Substitutions in a helical minibinder against a TrpR-like protein

This site asks a binder to cover greasy helical side chains while also accommodating the charges and exposed backbone groups beside them, which are costly to strip of water without a new partner. The target was the TrpR-like protein YerC/YecD from Eubacteriales, possibly one domain of it, and the binder was a 74-residue miniprotein. All structures were computed, and whether a substitution strengthened, weakened or preserved binding was likewise calculated rather than measured.

Target sequence: MTKQPDERKALLFSAVLSLKTPEECENFFCDLCTKTELREMTKRLWAAKLILEGKKYSEIVEETGLSTATITRVNGSLRDGSEGYMTVLSRILKNTEEGK

Starting binder: SLEGLSPEERERRLRNERYVAGQARIRAKYLRRTGGSEEAVREVLAFARRHPADPDAFSDFVQEVLRREAEAAQ

Predicted structure:
């Protein structure tokens, strides 16, 4: 019996929220994703970080190797999206400075 | 001003203006979320208005603002 799409999404989010260590994160995402999918996700997040750090567009391309279309999508998400990158990266980048 | 620009120069300028405007919005959101000063937000938005078609100058200015805000937070 198939659960409704919202329930499947809720399970995924609960699984992500249960992760406690970088090792648990690596194991879970390596099981869930192909190597290519995970690489693309890490590159997109890194691009979002570079945008927030004020890097030039050319520097972002050079560091990530992402297509122009993908970087444009990441930029659009930061500008007008669901606030996911902004929320997470604001916490991670700020808390790293404070936690030291 | 677009007066006197070739079609190619006009398109590049408009593209750059859209990019700078978008970056200014992203920067204002990030500064507010991370406790940056309203003065820093105001400076970034003002720079975008003064230099609306220069993405590299905007990026350079943003990095300077971020450096100053980080130093002020220590």
């Amino acid at each position: 019996m198939t659960k409704q799409p919202d329930e499947r999404k809720a399970l995924l989010f609960s699984a992500v929220l249960s992760l406690k260590t970088p090792e648990e994160c690596e194991n879970f995402f390596c099981d869930l994703c192909t190597k290519t999918e995970l690489r693309e996700m890490t590159k997109r997040l890194w691009a979002a970080k570079l945008i927030l750090e004020g890097k030039k567009y050319s520097e972002i391309v050079e560091e990530t190797g992402l297509s122009t279309a993908t970087i444009t999508r990441v930029n659009g998400s930061l500008r007008d999206g669901s606030e996911g990158y902004m929320t997470v990266l604001s916490r991670i980048l700020k808390n790293t400075e404070e936690g030291k | 001003s677009l007066e006197g620009l070739s079609p190619e120069e006009r398109e590049r300028r408009l593209r750059n203006e859209r990019y700078v405007a978008g970056q200014a919005r992203i920067r204002a959101k990030y500064l507010r979320r991370t406790g940056g000063s309203e003065e820093a937000v105001r400076e970034v938005l003002a720079f975008a208005r003064r230099h609306p078609a220069d993405p590299d100058a905007f990026s350079d200015f943003v990095q300077e603002v971020l450096r100053r805000e980080a130093e002020a937070a220590q």

In the starting model, binder helix 1 lay against the target's helices, and helix 3 ran beside the target loop at G54 to K56. Each round modified the current lead, initially this design. Substitutions always refer to the binder.

In round 1, E64->M was thought to leave the binder about as able to bind. Neither glutamate nor methionine at this helix 3 position kept a contact with the target, and the substitution was not retained.

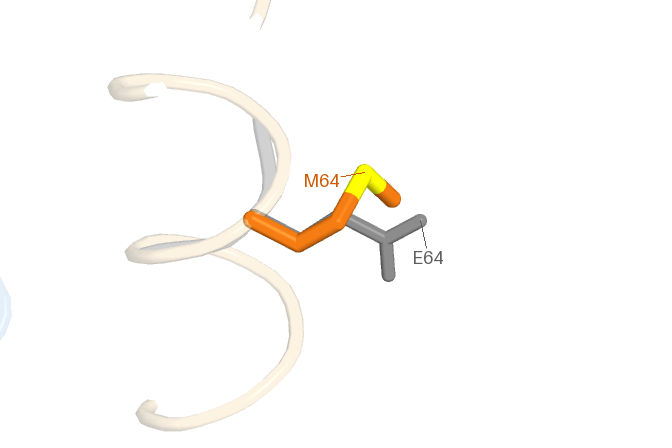
E64->M, with the old side chain gray and the new one orange; target residues, blue in close-ups, are too distant to appear here. These views use one predicted model apiece and draw its polar contacts as dashes; the text counts only contacts that most of the models share.

Carrying S1->G + Q23->L + I26->L in round 2, the binder was predicted to attach much less firmly. In helix 1, Q23 had hydrogen-bonded to target N75, and I26 had rested against target I51, L78 and R79, while loop residue S1 had no lasting contact. The variant could not be placed reliably. Leucine cannot replace glutamine's hydrogen bond and branches differently from isoleucine, so either helix change may have hurt.

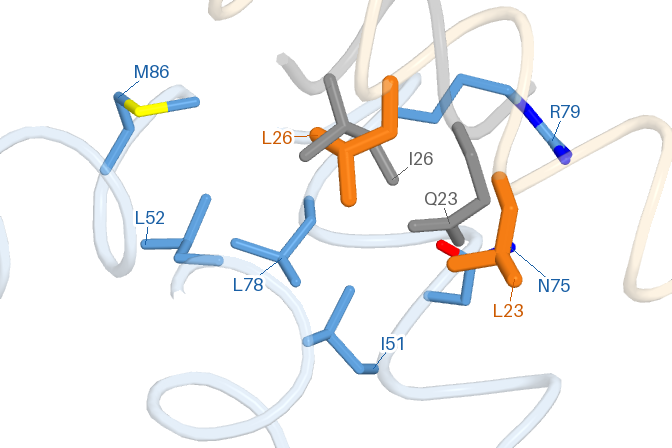
Q23->L + I26->L beside target I51, N75, L78 and R79.

Round 3 compared R27->Q + K29->R + Q63->P with the current lead, and its predicted binding was worse. In helix 1, Q27 kept the hydrogen bonds to the backbone of target I51 and L52 but lost the packing against L52, while R29 reproduced lysine's contacts. Helix 3 lost three pairings: position 63 with target G54, D56 with target K56, and L66 with target E53. Proline lacks the amide hydrogen a helix needs, so distortion was plausible.

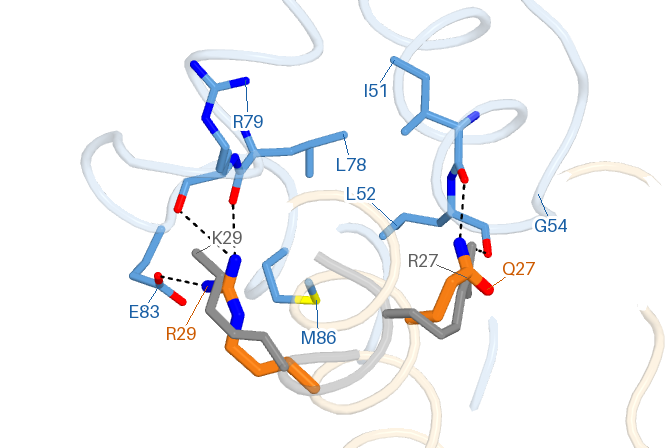
R27->Q + K29->R near target I51, L52, L78, R79 and E83.

The round 4 variant, R12->Q + Y30->W + T34->I, was expected to be better able to bind, and it became the current lead. All three sit in helix 1. W30 kept tyrosine's packing against target L52, M86 and S90 and also reached L89. I34 only grazed target S90 and L93, where threonine had packed against S90, and position 12 stayed out of the interface. A larger ring covering more hydrophobic surface is an attractive explanation, although this round did not isolate it.

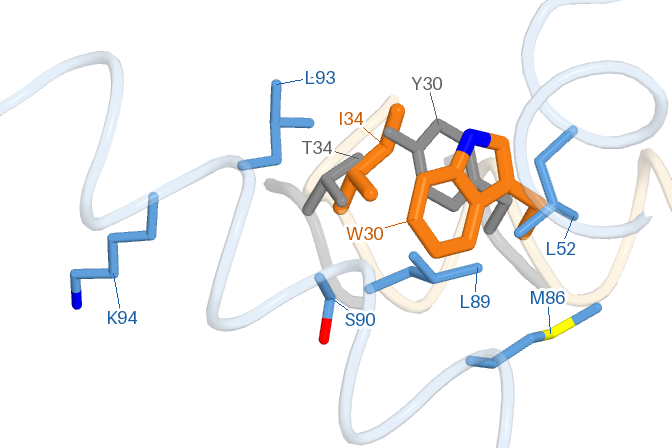
Y30->W + T34->I with target L52, M86, L89, S90 and L93.

With K29->W + W30->Y + D60->E in round 5, modelled attachment was much weaker, and no trustworthy complex emerged. K29 had hydrogen-bonded to the backbone of target L78 and R79, formed a salt bridge with E83 and leaned on M86. Tryptophan offers bulk but no charge for that polar spot. The smaller ring at 30, or lengthening the acid paired with target K56, may also have contributed.

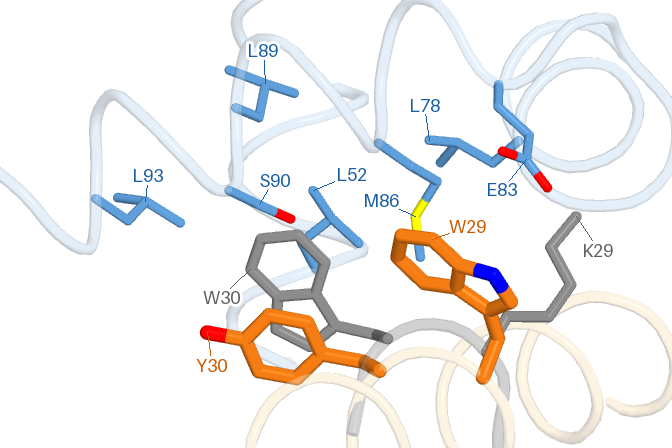
K29->W + W30->Y among target L52, L78, E83, M86 and L89.

Against the current lead, R33->I + D60->P in round 6 had far worse computed binding. In helix 1, R33 had paired with target E83, hydrogen-bonded to T87 and packed against M86 and S90, whereas isoleucine kept only M86. In helix 3, P60 lost the salt bridge to target K56, which binder D56 also stopped touching. New contacts from R27 to target I51 and from S59 to the target G54 backbone apparently could not compensate.

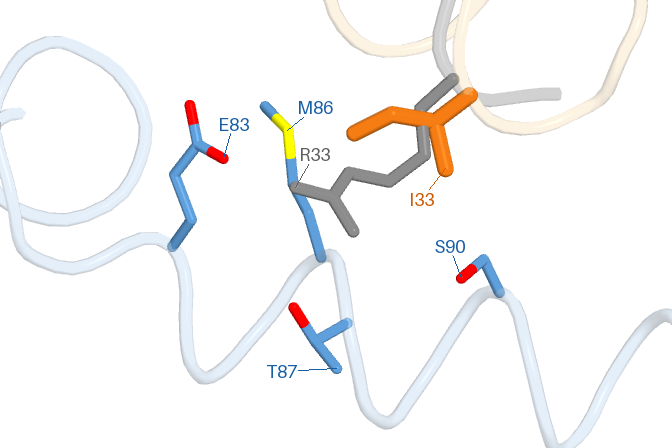
R33->I with target E83, M86, T87 and S90.

In round 7, E39->Q was predicted to leave the ability to bind essentially unchanged. This helix 2 position had no persistent target contact as acid or amide, and the current lead stayed.

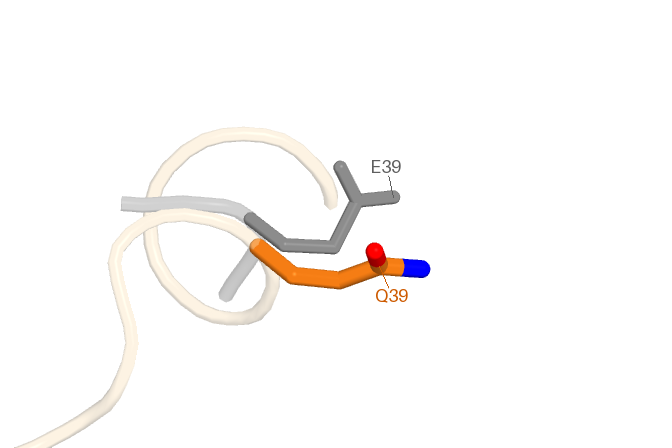
E39->Q, with no target residue near enough to draw.

Carrying I26->Y in round 8, the binder was expected to hold on much less firmly. Isoleucine had packed against target L78 and R79. Tyrosine added target I51, L52 and M86 and a hydrogen bond to N75, but binder K29 lost its bonds to the L78 and R79 backbone. The ring probably crowded the site and displaced its neighbour, a reminder that extra contacts need not mean a better fit.

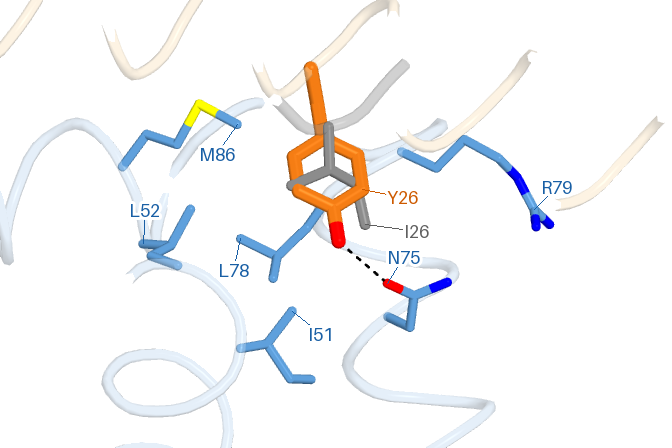
I26->Y amid target I51, L52, N75, L78, R79 and M86.

Round 9 set L66->A against the current lead, and predicted binding was about equivalent. Shortening this helix 3 residue removed its packing against target E53, and binder R27 lost its bond to the target I51 backbone and its packing against L52. Those contacts seemed dispensable, but the substitution was not kept.

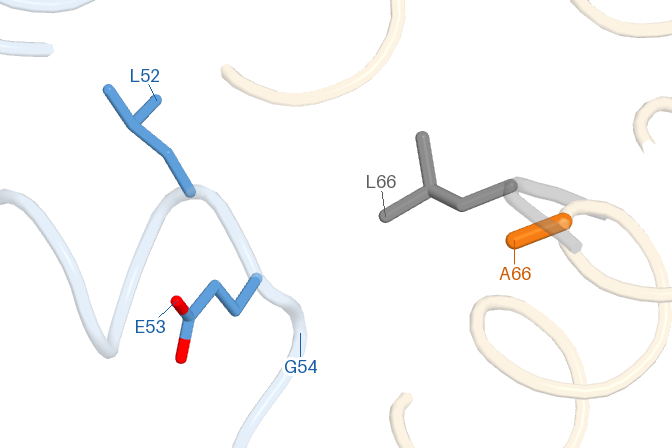
L66->A near target L52, E53 and G54.

Y19->N + K29->Y + L66->N, in round 10, was thought to leave the binder far less able to bind. It removed the helix 1 ring resting on target Y57, the charge facing target E83 and the leucine beside target E53. Without a dependable structure, the new contacts and each substitution's share of the loss remained unknown.

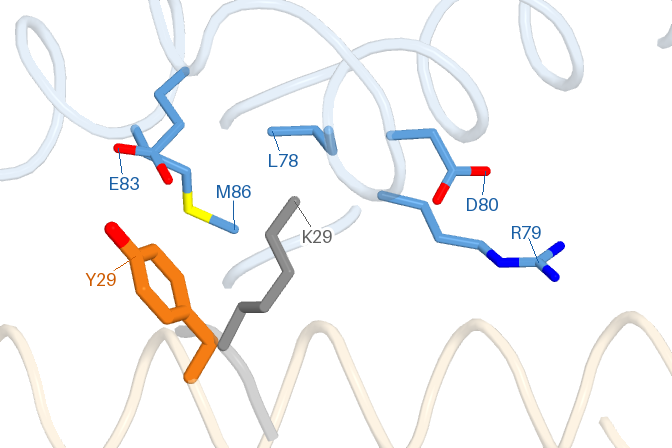
K29->Y with target L78, R79, D80, E83 and M86.

With K29->Q + W30->Y in round 11, the binder was predicted to attach far less firmly. Q29 still touched target M86, but had only a hydrogen bond to E83 in place of the salt bridge and backbone bonds. Y30 exchanged target L89 for L93. Elsewhere, I34 settled against target S90 and R27 lost its bond to the target L52 backbone. Lost charge and a smaller ring were both plausible causes.

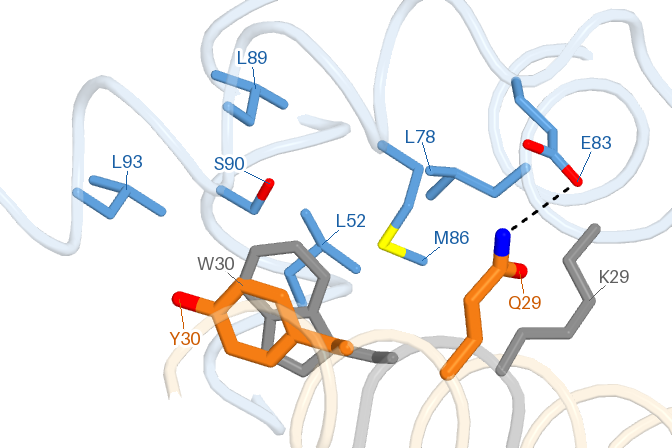
K29->Q + W30->Y beside target L52, E83, M86, L89 and L93.

In round 12, R25->L + D60->T + Q63->M fell far below the current lead in computed binding. R25 in helix 1 had formed a salt bridge with target D80 while lying against the like-charged R79, and leucine engaged neither. T60 only brushed target K56. M63 packed against target G54 and K55 but lacked glutamine's bond to the G54 backbone. Together, these polar interactions appeared to be worth more than the added packing or any relief of repulsion.

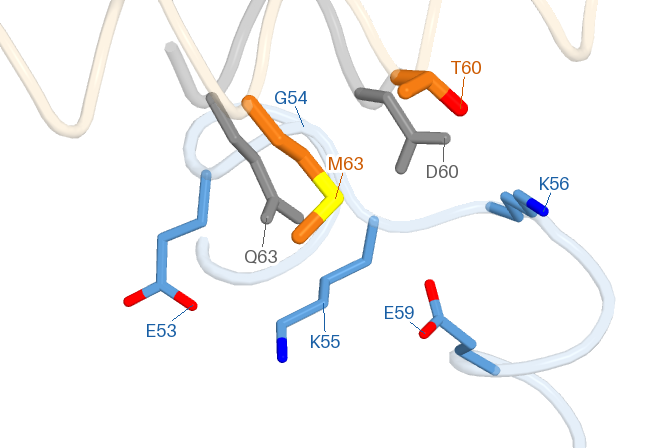
D60->T + Q63->M along target G54, K55 and K56.

The K29->Q + S59->T variant of round 13 was expected to be much less able to bind. Q29 retained only the contact with target M86. In helix 3, serine had packed against target K56, whereas T59 skimmed G54 and K56, and binder D60 lost its salt bridge to that lysine. Both helices thus lost a charge pair, which may explain the drop.

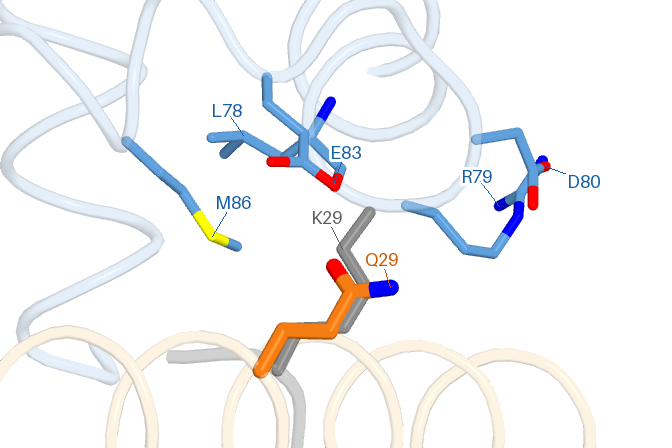
K29->Q near target L78, R79, E83 and M86.

Carrying R27->N in round 14, the binder was predicted to attach more firmly, and this became the current lead. Arginine had bonded to the backbone of target I51 and L52, while the shorter asparagine made only glancing contact with I51, L52 and G54. Binder V62 gained packing against target G54, and K29 lost its bond to the target L78 backbone. These contacts do not readily explain the gain.

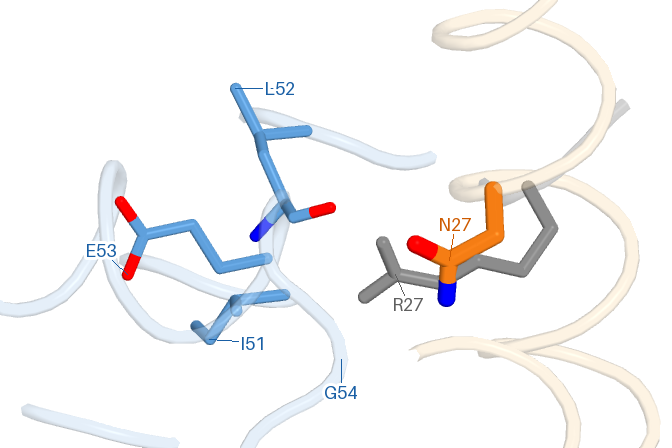
R27->N with target I51, L52, E53 and G54.

Round 15 compared Y19->A + K29->Y + R33->F with the current lead, and modelled binding was far worse. No bound arrangement was credible. Alanine removed the ring that had met target Y57, and aromatics replaced both partners of target E83, possibly leaving that acid without a countercharge.

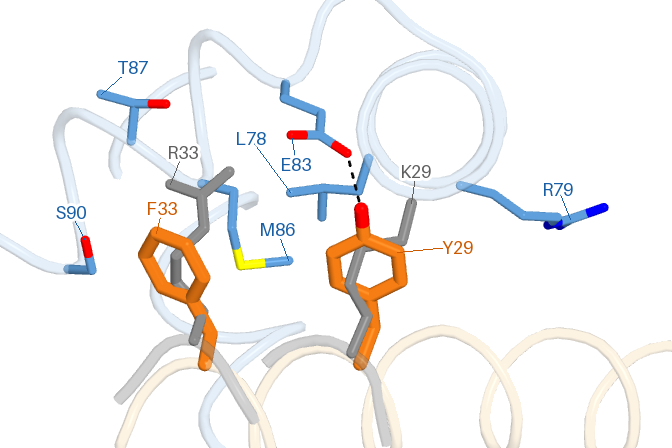
K29->Y + R33->F around target E83, M86, T87 and S90.

In round 16, E39->Q was thought to leave this binder, too, about as able to bind. Position 39 again made no steady contact. Binder N27 gained hydrogen bonds to the backbone of target I51 and L52 without evident benefit, and the substitution was dropped.

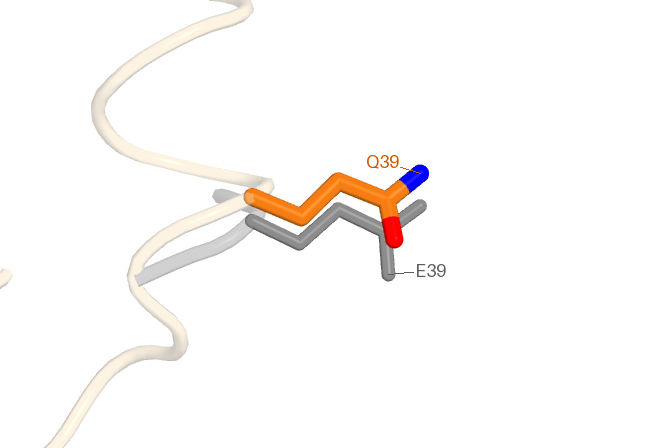
E39->Q, too far from the target for any of its residues to be shown.

With N27->H + E64->M in round 17, the binder was expected to attach more firmly, and both substitutions entered the current lead. H27 replaced asparagine's light touch with hydrogen bonds to the backbone of target I51 and L52 and packing against L52. K29 regained its bond to the target L78 backbone, while V62 left target G54. M64 remained out of contact and had been neutral alone in round 1, so histidine, a compact ring that can both pack and donate hydrogen bonds, was the likelier cause.

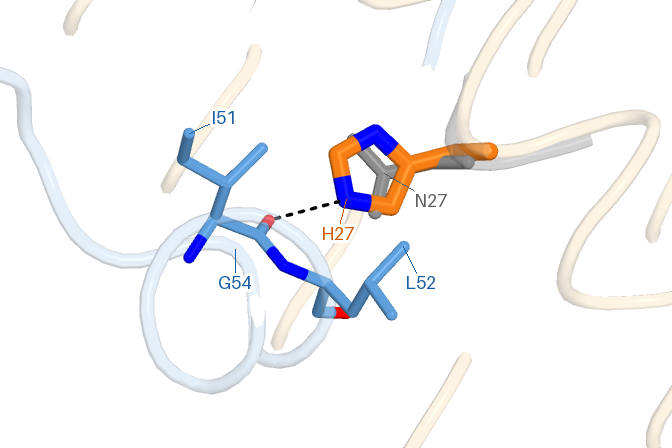
N27->H beside target I51, L52 and G54.

In round 18, I26->Q + R33->S had far worse predicted binding than the current lead. Q26 still packed against target L78 and made hydrogen bonds to N75 and the R79 backbone, but binder K29 lost its bond to L78. S33 exchanged all of arginine's contacts for a backbone hydrogen bond to target K94. Placing an amide in a hydrophobic spot and losing a salt bridge to target E83 could each have been costly.

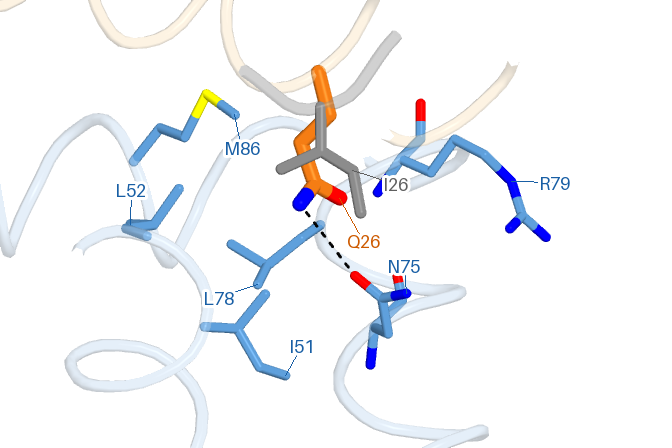
I26->Q with target N75, L78 and R79.

The best design overall came from round 17 and carried R12->Q + R27->H + Y30->W + T34->I + E64->M. Its predicted binding was far better than the starting design's, and its interface was modelled with confidence.

Final binder: SLEGLSPEEREQRLRNERYVAGQARIHAKWLRRIGGSEEAVREVLAFARRHPADPDAFSDFVQMVLRREAEAAQ

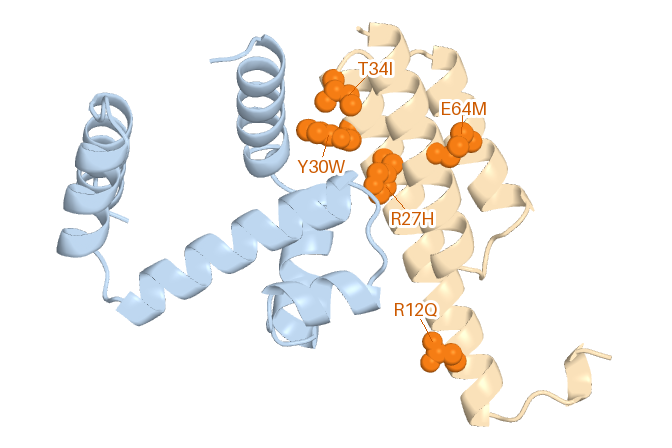
The final complex, with the target pale blue, the binder pale orange and side chains that differ from the start as orange spheres.

For this target, the predictions favored a helix 1 with a hydrophobic centre and positive charges beside it. The centre was isoleucine at 26, against target L78 and R79, and tryptophan at 30, over target L52, M86 and L89. The charges were K29 and R33 facing target E83, and R25 facing target D80. At 27, asparagine was preferred to arginine, and histidine apparently to both. The best design also kept Y19 on target Y57, Q23 bonded to target N75 and, in helix 3, D60 paired with target K56 and Q63 bonded to the target G54 backbone. Most of these preferences were inferred from combined substitutions, whereas positions 39, 64 and 66 each tolerated a single one. The predictions argued against tyrosine at 26, and against combinations that put proline in helix 3 or replaced salt-bridging residues with neutral ones.